Researcher: What is the target, and where does the binder sit?

Modeller: The target is bystin from Dikarya, possibly just one domain of it. The site is mostly helical, with hydrophobic side chains bordered by charged residues and a few loops. The binder is a 69-residue minibinder. Every structure and binding effect discussed here is computed, not measured.

Researcher: The target sequence is: MNVHYYEALKRALYKPAAFFKGIIFPLLDQGCTLKEAAIIASILSRVKVPVLHASAALLRIAEMDYSGPNSLFIRVLIDKKFDLPYKVVDALVFHFIRLSNSYKAKSRGDAEKLPVLWHQSLLVFVQRYASDLTPDQKDALLDVIRATPHPQISPEIRRELVNSVVRGAPRTDADQDVIMS

The starting binder is: RTLIRVLKKALKELIAEGDEDYEELIRFIEKLLIFLENNDFDLDYDDDEDFDFGFFSDDIFKMIDYVFN

Folding the sequences together gives this model.
Amino acid sequence: MNVHYYEALKRALYKPAAFFKGIIFPLLDQGCTLKEAAIIASILSRVKVPVLHASAALLRIAEMDYSGPNSLFIRVLIDKKFDLPYKVVDALVFHFIRLSNSYKAKSRGDAEKLPVLWHQSLLVFVQRYASDLTPDQKDALLDVIRATPHPQISPEIRRELVNSVVRGAPRTDADQDVIMS
Amino acid sequence: RTLIRVLKKALKELIAEGDEDYEELIRFIEKLLIFLENNDFDLDYDDDEDFDFGFFSDDIFKMIDYVFN
């Protein structure tokens, strides 16, 4: 990666609200291909975004119906490892649960599988935020992956949910791999 | 097609606001549009459940970096 290009990209996102309102949200609202979303998501993944803007974006995207593109943007923002407010964490849990219910309710007859991107995004989410979940939220997510498992991904999700502390537990430095950012 | 249309609209709106704080974003969008229009990037393929974002992201940035330098 060219360091000069990276620094120019950081300056281009000096106004992150314009980037989200002008590009990301219209792209998701109008419907785009996964490859179109991935181009913009690649840019987003390589720049720093203030936590306030990332949190607002996550809340809005979490309320959308499932699509590959919006799942990809959620994954990218979660991968930035913000200390998200519990309100945002809660919205994401609801998003994942709601999508599983929606997918089953579409009368597919054989609703055995959620998309791989759903499973991948949930894994990334629990890897970062499982210790911020309430016991009820963990149980709900465990129920979803038990009902619609992915053979390789669901065991990892289960491990993260079971082996983590619950919301409000005292933390040690070993429980959170956070380096000053 | 959707991406180019969205970028062109965003560019027009940012220029119309005239805020110098948007200058870097405007310049970036202009370069991205040139890249997308000149390379005839095929964006028709979607719904690929085996889509590897990490690999795709690296390829796109190599292409952008190569063209813009």

The first trial is E24V, in the binder's second helix. What happens?

Modeller: E24V is predicted to leave binding about the same, so the starting design remains the running best. Binder Glu24 lies against target Arg11. Valine gives up that long acidic side chain, but the variant has no reliable pose, so its contacts are unknown.

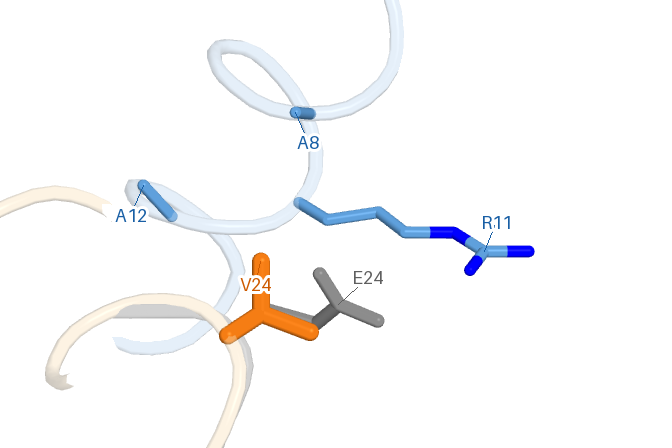
E24V near target Ala8, Arg11 and Ala12, with the old side chain gray, the new one orange and target residues blue. In every panel, a dashed line is a polar contact in that particular model; the discussion ignores those that don't recur across predictions.

Researcher: What about L3K+L43E?

Modeller: That pair is predicted to impair binding and is dropped. In the first helix, binder Leu3 nestles among target Leu27, Glu36, Ile39 and Ile40. Binder Leu43, in a loop, touches target Glu36 and hydrogen-bonds through its backbone to Thr33. Lysine could bring charge into a largely greasy patch, and glutamate could repel Glu36. The variant's placement is uncertain, though, and neither swap is tested alone.

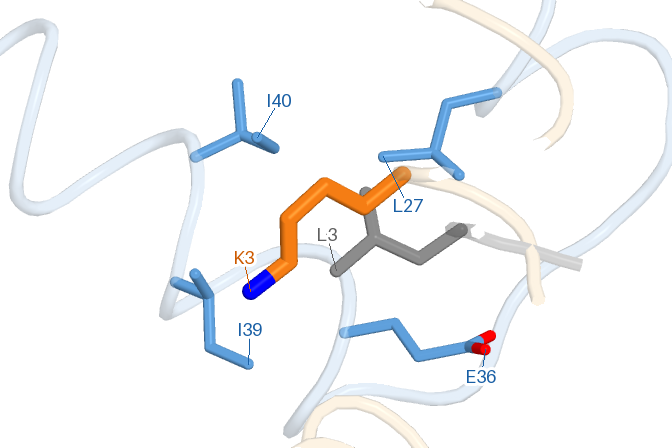
L3K laid onto the earlier design's pose, with target Leu27, Glu36, Ile39 and Ile40.

Researcher: And F56N, in the loop before the third helix?

Modeller: It is a poorer predicted binder, so the running best stands. Binder Phe56 covers target Lys35, Ala38 and Ile39. Small, polar asparagine probably cannot replace the ring's hydrophobic surface, although there is no dependable pose to confirm this.

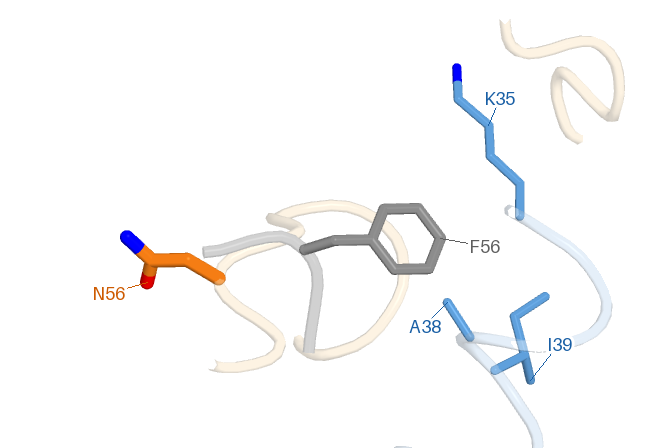
F56N laid onto the earlier design's pose, with target Lys35, Ala38 and Ile39.

Researcher: How does I29A+F56W fare?

Modeller: It is predicted to diminish binding and is set aside. Binder Ile29, in the second helix, rests on target Ile23, which alanine may be too short to reach. Tryptophan keeps position 56 aromatic but needs more room. With an uncertain pose and simultaneous swaps, either or both could be responsible.

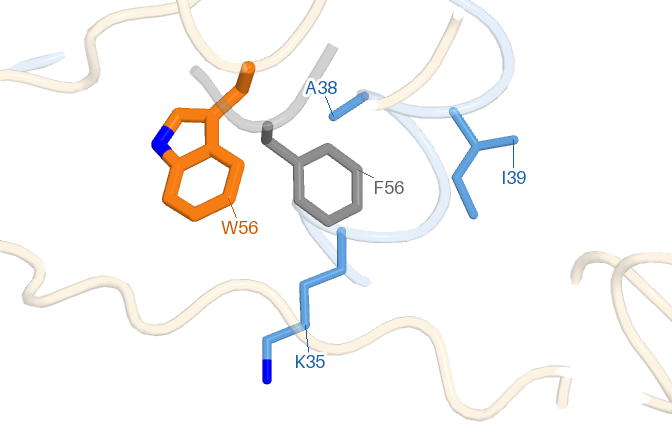
F56W with target Lys35, Ala38 and Ile39.

Researcher: What does D58G do in the third helix?

Modeller: D58G is predicted to be tolerated, with no real gain, and is not kept. Binder Asp58 forms a salt bridge with target Arg46, whereas glycine only grazes it. The backbone hydrogen bond from binder Arg1 to target Glu36 also disappears. The salt bridge seems dispensable, perhaps because water competes for such charges.

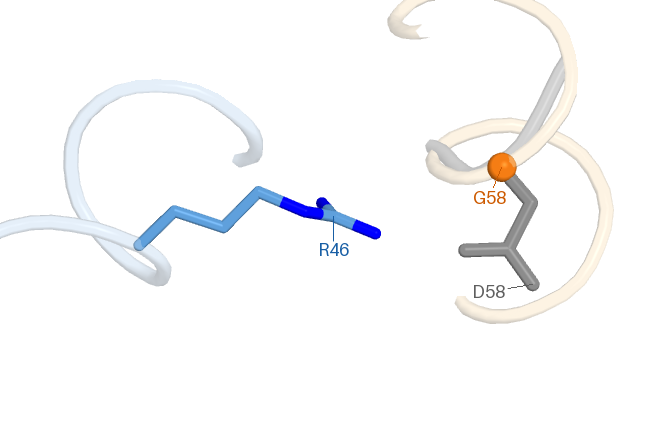
D58G with target Arg46.

Researcher: What about F28M, in the second helix?

Modeller: F28M is predicted to boost binding greatly and becomes the running best. Binder Phe28 sits against target Tyr5, Leu9, Ala12 and Ile43. Methionine keeps Ile43 but trades the others for Phe19, and the binder shifts. Binder Leu25 now reaches target Ala18 and Phe19, and binder Leu32 meets target Ile39. Meanwhile binder Glu24 leaves target Arg11, and binder Phe53 leaves target Ala38 and Ala41. A plausible reading is that a flexible hydrophobic chain lets this helix settle more snugly than a rigid ring allows.

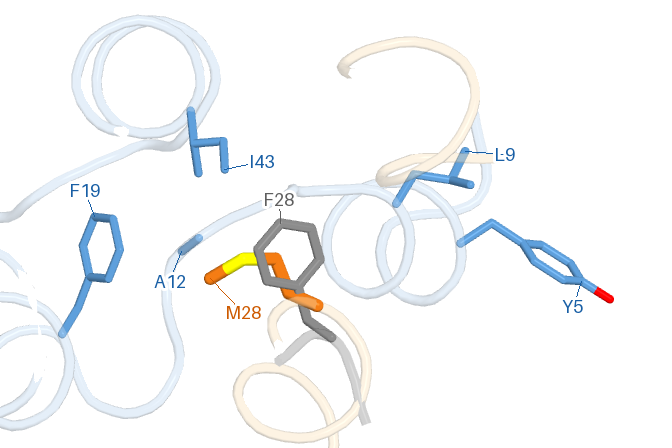
F28M with target Tyr5, Leu9, Ala12, Phe19 and Ile43.

Researcher: With Met28 in place, how does I64L do in the third helix?

Modeller: This variant is predicted to bind far worse and is discarded. In the running best, binder Ile64 presses against target Ser42 and Ile43, while leucine only brushes Ile43. The pose moves, separating binder Leu25 from target Phe19 and binder Met28 from target Ile43. Leucine and isoleucine are the same size but branch at different carbons, so shape appears to matter here.

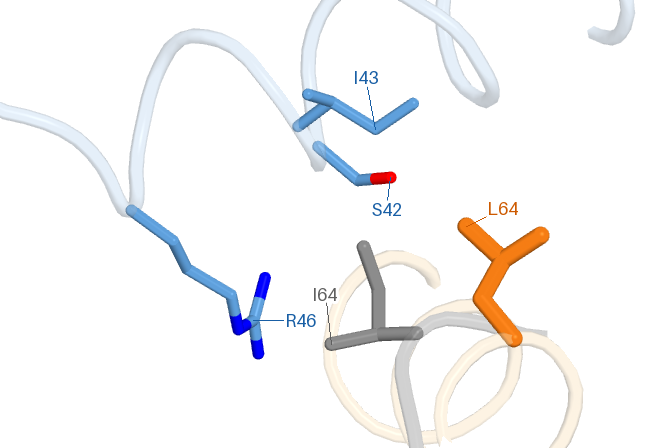
I64L with target Ser42, Ile43 and Arg46.

Researcher: And D21E, in the second helix?

Modeller: Predicted binding is essentially unchanged, so Asp21 stays. That binder residue leans on target Lys15, whereas glutamate makes only glancing contact with target Tyr14 and Lys15. The charge is preserved, and the extra length seems to offer nothing.

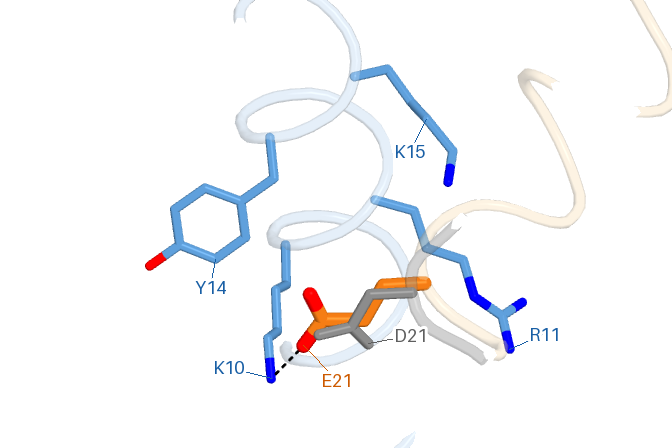
D21E with target Lys10, Arg11, Tyr14 and Lys15.

Researcher: What comes of L43M?

Modeller: L43M is predicted to be damaging and is not carried forward. Binder Leu43 touches target Glu36, with its backbone bonded to Thr33, while methionine lies against target Lys35 instead. Nearby loop residues gain contacts, but binder Leu25, Met28 and Leu32 lose theirs with target Phe19, Ile43 and Ile39, respectively. Leucine may hold the loop in an arrangement that lets the second helix seat well.

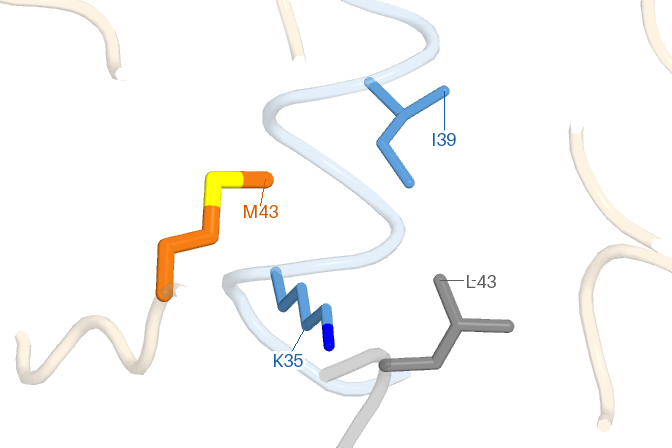
L43M with target Lys35 and Ile39, the old binder laid onto the new pose.

Researcher: How about T2I+S57A?

Modeller: Together they make a much poorer predicted binder, and the running best holds. Binder Thr2, in the first helix, hydrogen-bonds to the backbone of target Gly31. Isoleucine has no hydroxyl for that and rests against target Gln30 and Cys32, though the backbone bond to Glu36 survives. Binder Ser57, in a loop, hardly reaches target Lys35, while alanine contacts Ser42. The pose shifts, pulling binder Leu25 off target Phe19 and binder Leu32 off target Ile39. The lost hydroxyl bond is a reasonable suspect, but the swaps cannot be separated.

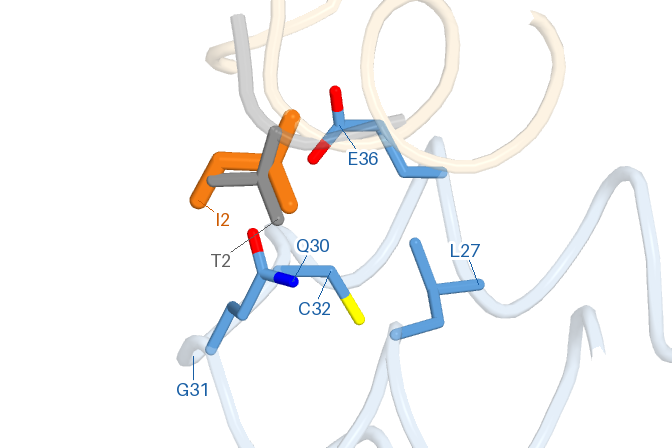
T2I with target Leu27, Gln30, Gly31, Cys32 and Glu36.

Researcher: What does D48E+F61N give?

Modeller: The pair is predicted to improve binding and becomes the running best. Binder Asp48, in a loop, only skims target Leu34, Tyr66, Pro115 and their neighbours. Glutamate, one carbon longer, settles against those residues and hydrogen-bonds to Tyr66. In the third helix, neither Phe61 nor Asn61 has a consistent target contact in this comparison. Glutamate's reach is an appealing explanation, but removing a possibly exposed ring could also help, so the credit stays with the pair.

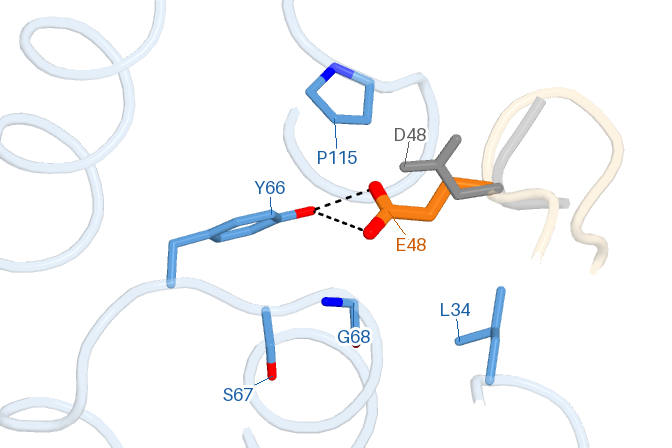
D48E with target Leu34, Tyr66, Ser67, Gly68 and Pro115.

Researcher: Building on that, what about I64H?

Modeller: I64H is predicted to impair binding severely and is rejected. Binder Ile64 contacts target Ser42, Ile43 and Arg46. Histidine keeps these and adds hydrogen bonds to Ser42 and Arg46. Elsewhere, however, binder Tyr45 loses its backbone bond with target Lys35, and binder Glu48 no longer rests on target Tyr66. Added hydrogen bonds need not repay the cost of burying a polar ring. Taken with leucine, this suggests the spot suits isoleucine's particular hydrophobic shape.

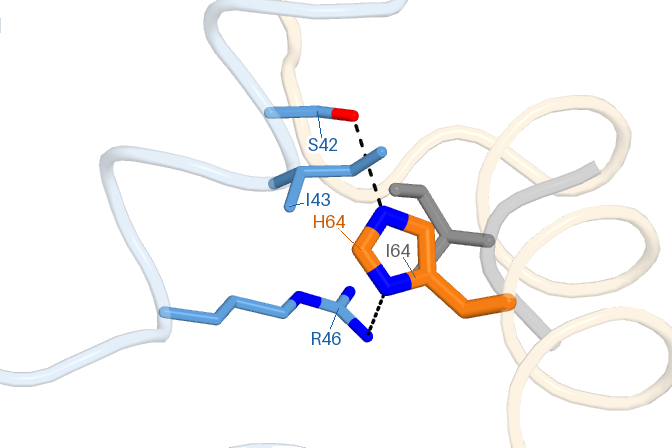
I64H with target Ser42, Ile43 and Arg46.

Researcher: And R1K, at the binder's amino terminus?

Modeller: R1K is predicted to be neutral, leaving the running best in place. Binder Arg1 has only fleeting contact with target Glu36, while lysine bonds to it through the backbone. That bond needs no particular side chain, and exchanging one long, positive residue for another seems to matter little.

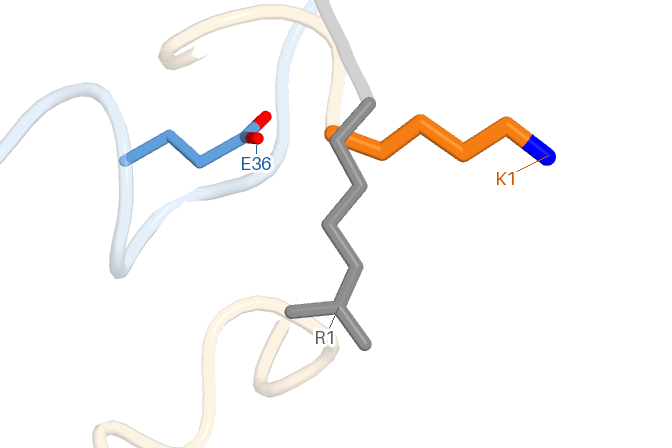
R1K with target Glu36.

Researcher: What happens with D19I, in the loop before the second helix?

Modeller: It is predicted to bind about as well and is not adopted. Neither aspartate nor isoleucine holds a lasting target contact, which probably explains why such different chemistry is tolerated. Binder Arg1 regains its backbone bond to target Glu36 without evident benefit.

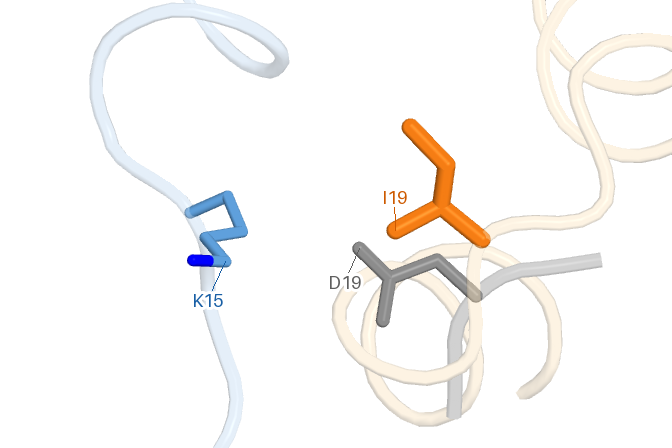
D19I with target Lys15.

Researcher: How does R1S fare?

Modeller: R1S is predicted to be advantageous and becomes the running best. Where binder Arg1 scarcely meets target Glu36, serine hydrogen-bonds to it. Binder Phe56 also gains contact with target Ser42, while binder Glu24 loses target Tyr14. Since lysine's backbone bond brings no gain, the benefit may come from a short hydroxyl side chain, which can engage a carboxylate with little loss of freedom.

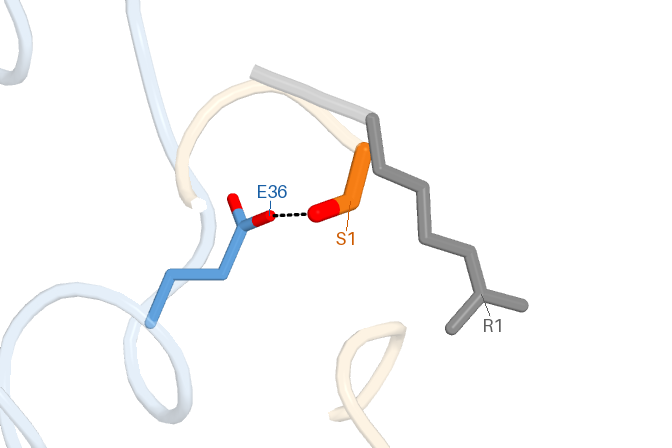
R1S with target Glu36.

Researcher: Which design is best overall?

Modeller: The one carrying R1S+F28M+D48E+F61N. It is predicted to bind far better than the start, with a confidently modelled interface in which binder Asn61 now hydrogen-bonds to target Arg46. Its sequence is: STLIRVLKKALKELIAEGDEDYEELIRMIEKLLIFLENNDFDLDYDDEEDFDFGFFSDDINKMIDYVFN

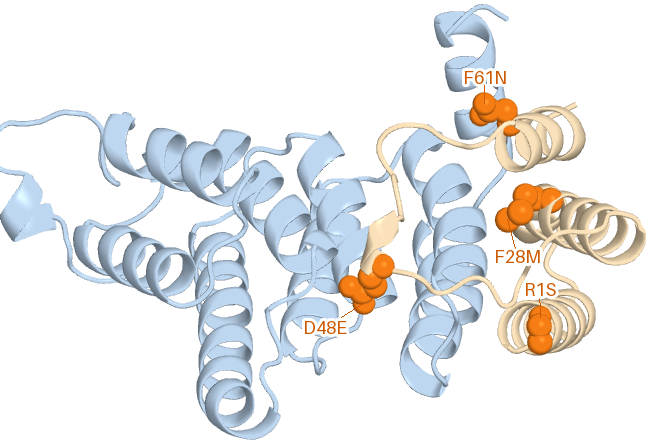
The whole final complex, with the target pale blue, the binder pale orange and side chains that differ from the start as orange spheres.

Researcher: So what does this target want from a binder?

Modeller: The predictions favor well-fitted hydrophobic side chains over target Phe19, Ile23, Ile39 and Ile43. On the binder, that means flexible methionine at 28 and isoleucine at 64, supported by Leu3, Leu25, Ile29 and Leu32, with leucine at 43 and phenylalanine at 56 in the loop. Around the edge they favor short hydroxyl side chains at binder positions 1 and 2, near target Glu36 and Gly31, and Glu48 reaching target Tyr66, alongside Asn61. The evidence for positions 2, 3, 29, 48 and 61 comes from paired swaps, and that for 25 and 32 from contacts alone.

Binder positions 19, 21, 24 and 58 tolerate the swaps tried. The predictions argue against leucine or histidine at 64, methionine at 43, asparagine at 56 and, more tentatively, charge at 3 and 43. They also caution against gaining a local contact at the cost of unseating the second helix.